Designing an antibody against a Cytophagales STAS/SEC14 domain-containing protein

The binder, an antibody Fv, covers a largely helical surface of this STAS/SEC14 domain-containing protein, along with a strand near the target's N-terminus. The patch mixes hydrophobic and charged side chains.

Target sequence: MKSLHHESNLEVTHLLKPNILYCNWIGPQTTEGIKQSGAVILDLQVRHAFRKILNDNTQVVGPWHLAARWTADEWFPAMVNAGMTHFAWVLSPNVFAETSAKRALPTGDVVTTFKSYDDAFAWLTDKP

Starting binder: VH: QVQLVQSGAEVKKPGASVKVSCKASGYIFGIYFLHWVRQAPGQGLEYMGWIDLFFGIANYAQKFQGRVTMTRDTSISTVYMEVRRLRSDDTAVYYCATIGPNLDVWGQGTLVTVSS VL: DIVMTQSPSSLSASVGDRVTITCRASQNIDNYLHWYQHEPGKAPKLLIYAATNLEGGVTSRFSGSGSGTDFTLTISTLQPEDFATYYCLQYSYTPDTFGGGTKVDIK

Numbering is sequential along each chain. Binder residues are marked heavy-chain or light-chain, and all others belong to the target. Every structure and every effect on binding comes from computation rather than experiment. Each step modifies the working design, the best so far, and is compared with it.

How does heavy-chain F33M + light-chain D96E alter the interaction? Heavy-chain F33 rests against L42 and D43, and light-chain D96 forms a salt bridge with R47. The predicted interaction is diminished, and the pair is dropped. The variant cannot be placed reliably on the target, so its contacts are unknown. Losing a rigid ring or lengthening the acidic side chain could be responsible.

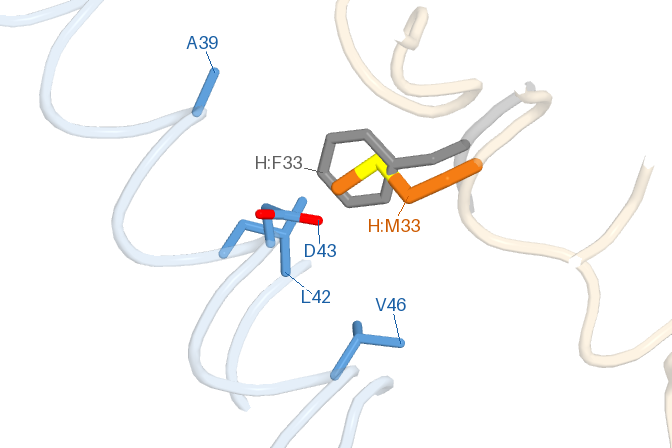
Heavy-chain F33M beside A39, L42, D43 and V46, with the old side chain gray, the new one orange and target residues blue. The close-ups each come from a single predicted structure, whose polar contacts are dashed; a bond that most other predictions lack is treated as absent in the text.

Does the binder attach better after heavy-chain N59M + light-chain Y93T? Heavy-chain N59 grazes Q36 and V40, while light-chain Y93 hydrogen-bonds to K2. Yes, it is predicted to attach better, and both replacements are kept. The methionine remains peripheral. The threonine lies against L4 and hydrogen-bonds to the S3 backbone, and light-chain T94 gains hydrogen bonds to the L4 backbone and H5. A smaller residue may let CDR-L3 settle along the strand.

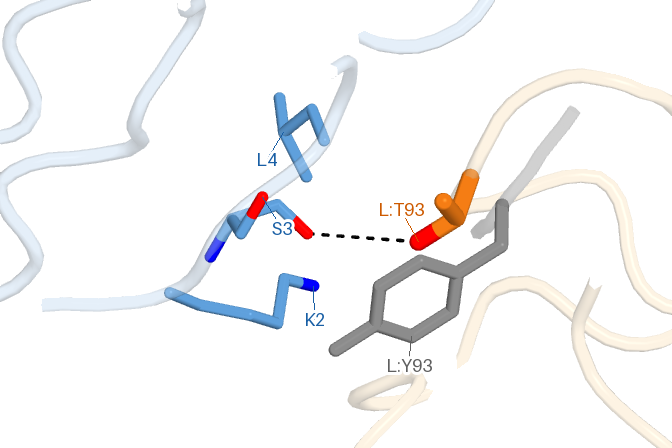
Light-chain Y93T with target K2, S3 and L4.

Which way does binding move with heavy-chain Y32G + light-chain Y91S? Heavy-chain Y32 contacts L42, V46 and A82 and hydrogen-bonds to N81. Light-chain Y91 leans on R47, and its backbone hydrogen-bonds to H48. Predicted binding moves downward, so neither is kept. Glycine makes no lasting contact, and serine only brushes R47 and H48. Removing both rings probably leaves the helical surface poorly covered.

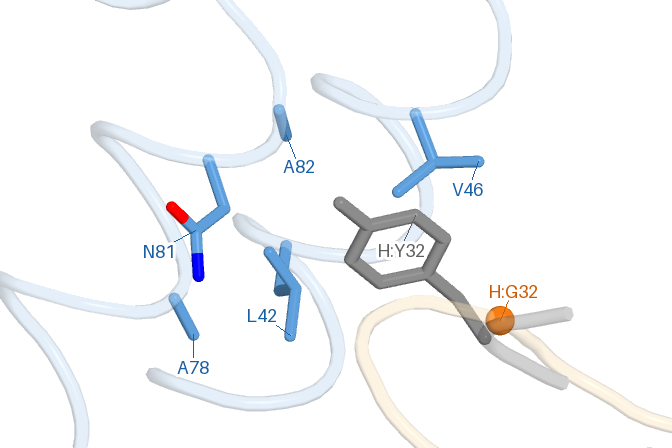
Heavy-chain Y32G with target L42, V46, A78, N81 and A82.

Is heavy-chain I57F + light-chain I29S an improvement? Heavy-chain I57 sits against K35, Q36 and A39, while light-chain I29 hardly reaches K2. No, the prediction is a regression, and the working design stands. Phenylalanine keeps K35 and Q36 but trades A39 for E32, and the serine stays marginal. The ring may fit the helix less well, or serine may weaken the support within CDR-L1.

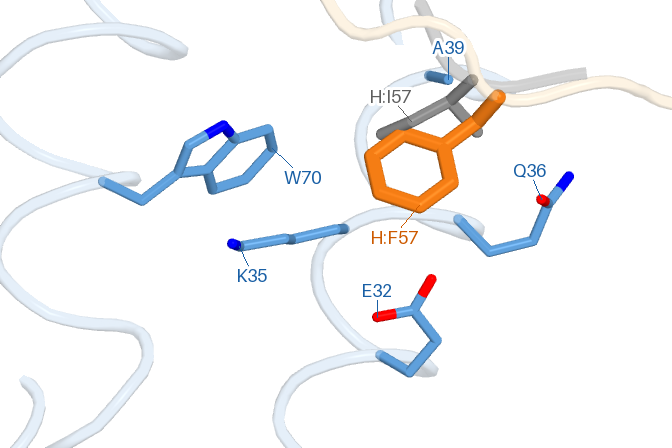
Heavy-chain I57F with target E32, K35, Q36, A39 and W70.

What does light-chain T93Y do to the interaction? The threonine contacts L4 and hydrogen-bonds to the S3 backbone. The modelled interaction is diminished, so threonine stays. Tyrosine keeps that bond and spreads over K2, S3 and L4, but light-chain T94 loses its bonds to L4 and H5, suggesting that the ring's bulk disturbs the loop. This lone reversal shows that the threonine contributes to the earlier predicted gain.

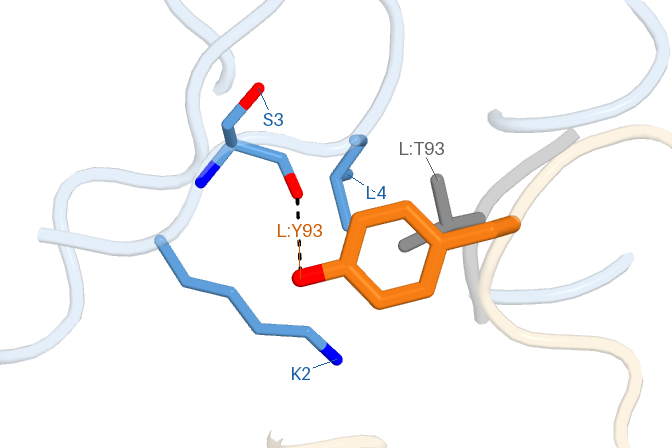
Light-chain T93Y with target K2, S3 and L4.

Will the binder attach better with light-chain Y91V + T94N? Light-chain Y91 contacts R47 and bonds through its backbone to H48, while light-chain T94 bonds to L4 and H5. No, it is predicted to attach far less well, and both are discarded. Valine makes only a backbone hydrogen bond to R47, asparagine skims D43 and R47, and heavy-chain W50 loses a hydrogen bond to D43. CDR-L3 appears to lose its hold on helix and strand together.

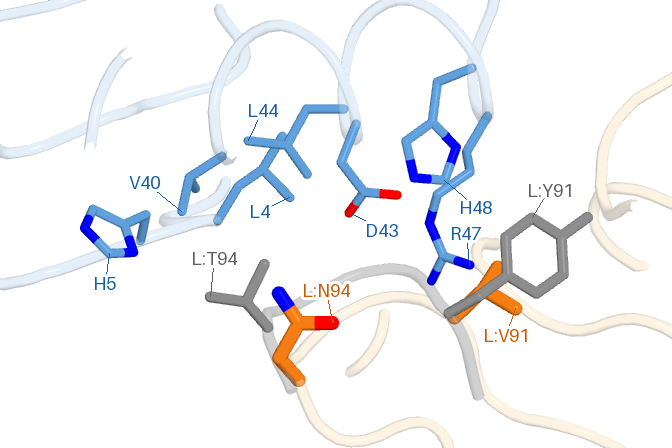
Light-chain T94N and Y91V with target L4, H5, V40, D43, L44, R47 and H48.

In which direction does heavy-chain H35N + F55L take binding? Heavy-chain H35 just reaches R47, and heavy-chain F55 nestles among L42, W70, E74, W75 and A78. Computed binding falls sharply, and the pair is rejected. The binder shifts: leucine lands on K35 and Q36, asparagine has no stable contact, and heavy-chain W50 leaves A39 and V40. The displacement probably explains the loss, though either replacement could cause it.

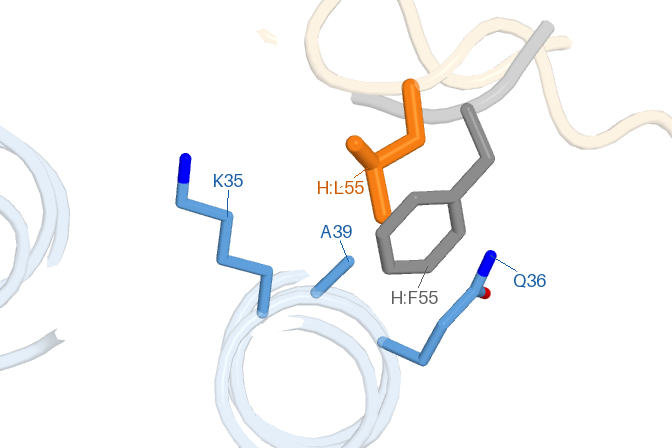
Heavy-chain F55L with target K35, Q36 and A39, the old binder laid onto the new pose.

Does heavy-chain L34M + light-chain S92D represent an improvement? Heavy-chain L34 has no lasting target contact, and light-chain S92 hydrogen-bonds to K2. Yes, an improvement is predicted, and both join the working design. The aspartate forms a salt bridge with K2 and hydrogen-bonds to H48, while methionine stays off the target. Pairing an acid with the lysine plausibly outweighs lost hydrogen bonds to S3, L4 and D43, although the methionine may help indirectly.

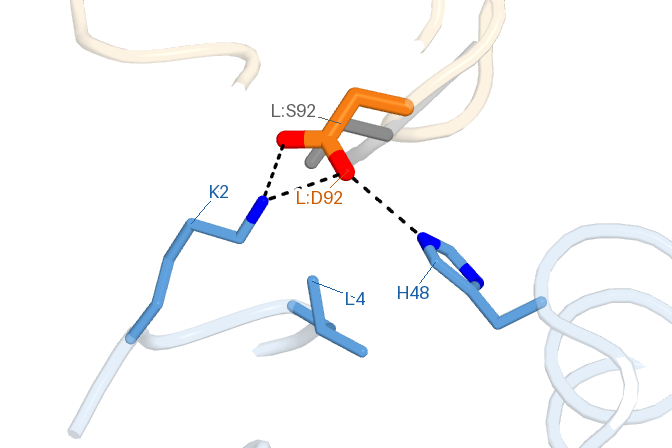
Light-chain S92D with target K2, L4 and H48.

How is the interaction affected by heavy-chain L53T? This leucine makes no persistent contact with the target. The predicted interaction is greatly diminished, so leucine remains. No dependable bound arrangement emerges, and direct contacts cannot explain the result. Leucine may support the shape of CDR-H2 in a way that the smaller, more polar threonine cannot.

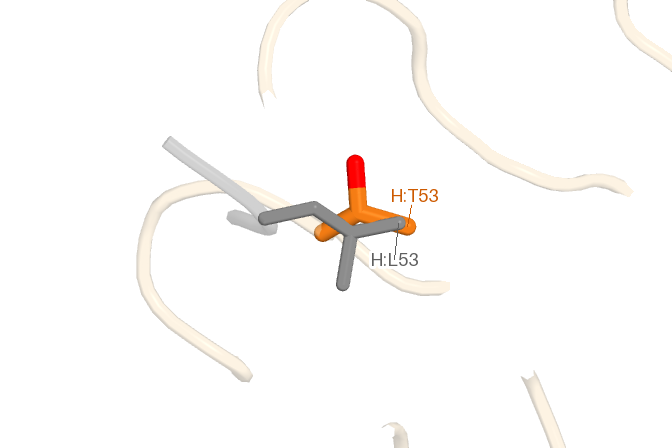
Heavy-chain L53T, with no target residue close enough to be drawn.

Is attachment better after heavy-chain F54A + light-chain T94S? Heavy-chain F54 rests on A78, and light-chain T94 now only grazes D43 and R47. No, the binder is expected to attach less well, and neither is kept. Alanine has no stable contact, serine just brushes D43, and light-chain D92 loses a hydrogen bond to H48. The cost could come from uncovering A78 or from loosening CDR-L3.

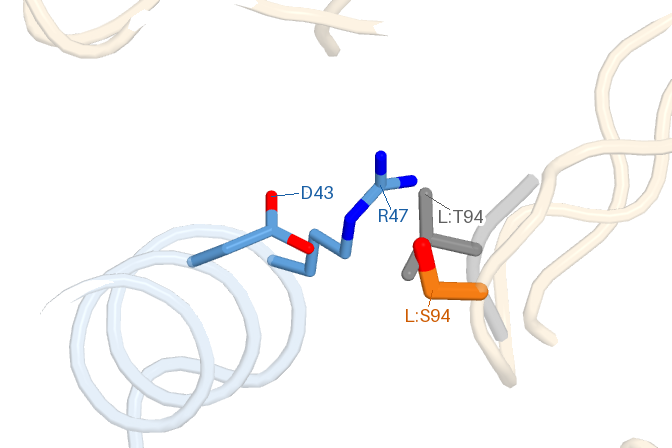
Light-chain T94S with target D43 and R47.

Where does binding go with heavy-chain D52S? The aspartate makes only glancing contact with A39. Predicted binding goes upward, and serine is carried forward. It has no regular target contact itself, but heavy-chain W50 regains its hydrogen bond to D43. A likely benefit is the removal of an unpaired negative charge near a hydrophobic patch and the acidic D43.

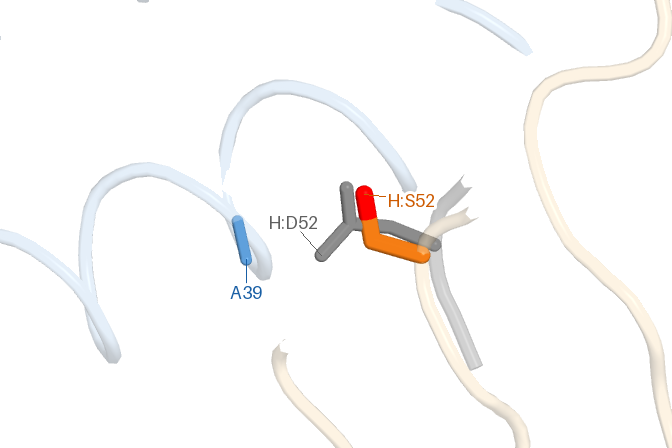
Heavy-chain D52S with target A39.

Does heavy-chain F54A + F55L improve on the working design? Heavy-chain F54 touches A78, while heavy-chain F55 fills the site formed by A39, L42, W70, E74, W75 and A78. Yes, the prediction is an improvement, and both are adopted. Leucine holds the same site, alanine skims E74 and A78, and heavy-chain F33 gains V46. Hydrogen bonds from heavy-chain Y32 to the N81 side chain and heavy-chain W50 to D43 disappear. A slimmer loop tip may seat better. Each replacement appeared earlier in a losing pair, so its effect may depend on context, or its earlier partner may have caused that loss.

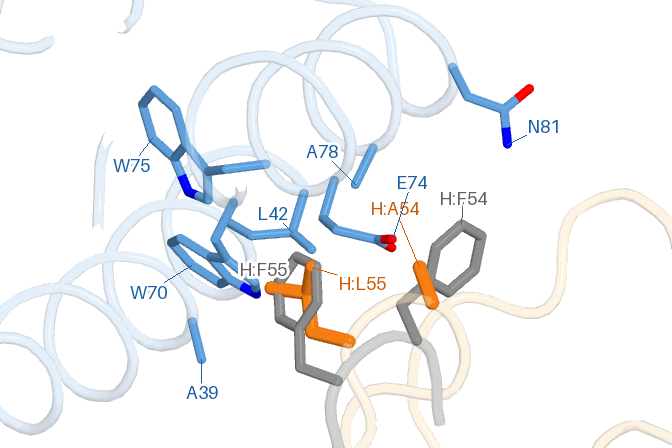
Heavy-chain F55L and F54A with target A39, L42, W70, E74, W75, A78 and N81.

What effect does light-chain I29V + T93D have on the interaction? Light-chain I29 is at the fringe of K2, and light-chain T93 lies against L4. The predicted interaction is essentially unaltered, and the working design is retained. Valine stays marginal, while aspartate contacts and hydrogen-bonds to H5. Heavy-chain I57 also gains W70, and light-chain D30 gains K2. These additions may merely offset the lost L4 contact.

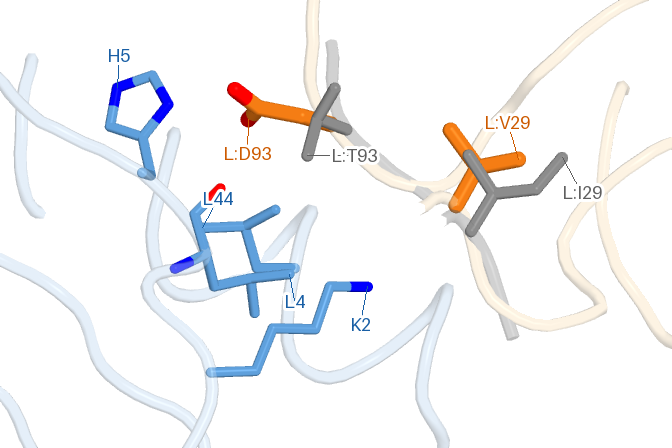
Light-chain T93D and I29V with target K2, L4, H5 and L44.

Can the binder attach better with heavy-chain S52T + A58G? Heavy-chain S52 now brushes L42, and the backbone of heavy-chain A58 hydrogen-bonds to Q36. No, it is predicted to attach less well, and the pair is set aside. Threonine only grazes A39 and L42, and the bond to Q36 is lost. Glycine may make the backbone too flexible, or threonine may crowd the loop.

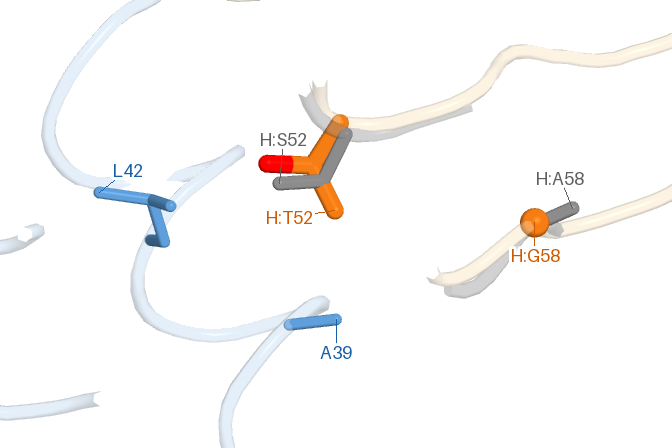
Heavy-chain A58G and S52T with target A39 and L42.

The best design overall carries heavy-chain L34M + D52S + F54A + F55L + N59M and light-chain S92D + Y93T. It is predicted to bind far better than the starting design, and its interface is modelled with confidence.

Final binder: VH: QVQLVQSGAEVKKPGASVKVSCKASGYIFGIYFMHWVRQAPGQGLEYMGWISLALGIAMYAQKFQGRVTMTRDTSISTVYMEVRRLRSDDTAVYYCATIGPNLDVWGQGTLVTVSS VL: DIVMTQSPSSLSASVGDRVTITCRASQNIDNYLHWYQHEPGKAPKLLIYAATNLEGGVTSRFSGSGSGTDFTLTISTLQPEDFATYYCLQYDTTPDTFGGGTKVDIK

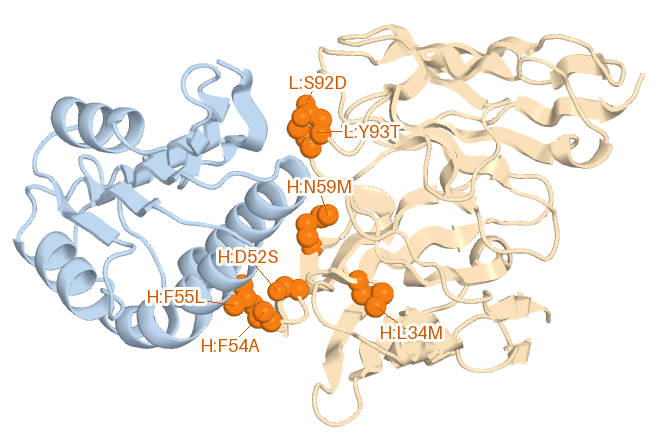
The final complex, with the target pale blue, the binder pale orange and side chains that differ from the start as orange spheres.

On the helices, the predictions favor hydrophobic coverage: aromatic heavy-chain Y32, F33 and W50 over the surface from A39 to V46, heavy-chain L55 between L42 and the W70–A78 stretch with a small alanine beside it, and heavy-chain I57 against K35, Q36 and A39. Heavy-chain position 52 does better with neutral serine than with aspartate, and heavy-chain A58 supplies a backbone bond to Q36.

At the basic residues, the predictions favor acids: light-chain D30 and D92 for K2, and light-chain D96 for R47. Light-chain Y32 and Y91 add aromatic residues beside H48 and R47, and compact light-chain T93 suits L4.

The changes to avoid most clearly are tyrosine at light-chain 93 and threonine at heavy-chain 53, even though the latter position makes no lasting target contact. Paired replacements also argue, less specifically, against removing the rings at heavy-chain 32 and 33 or light-chain 91, and against disturbing heavy-chain H35 or light-chain T94.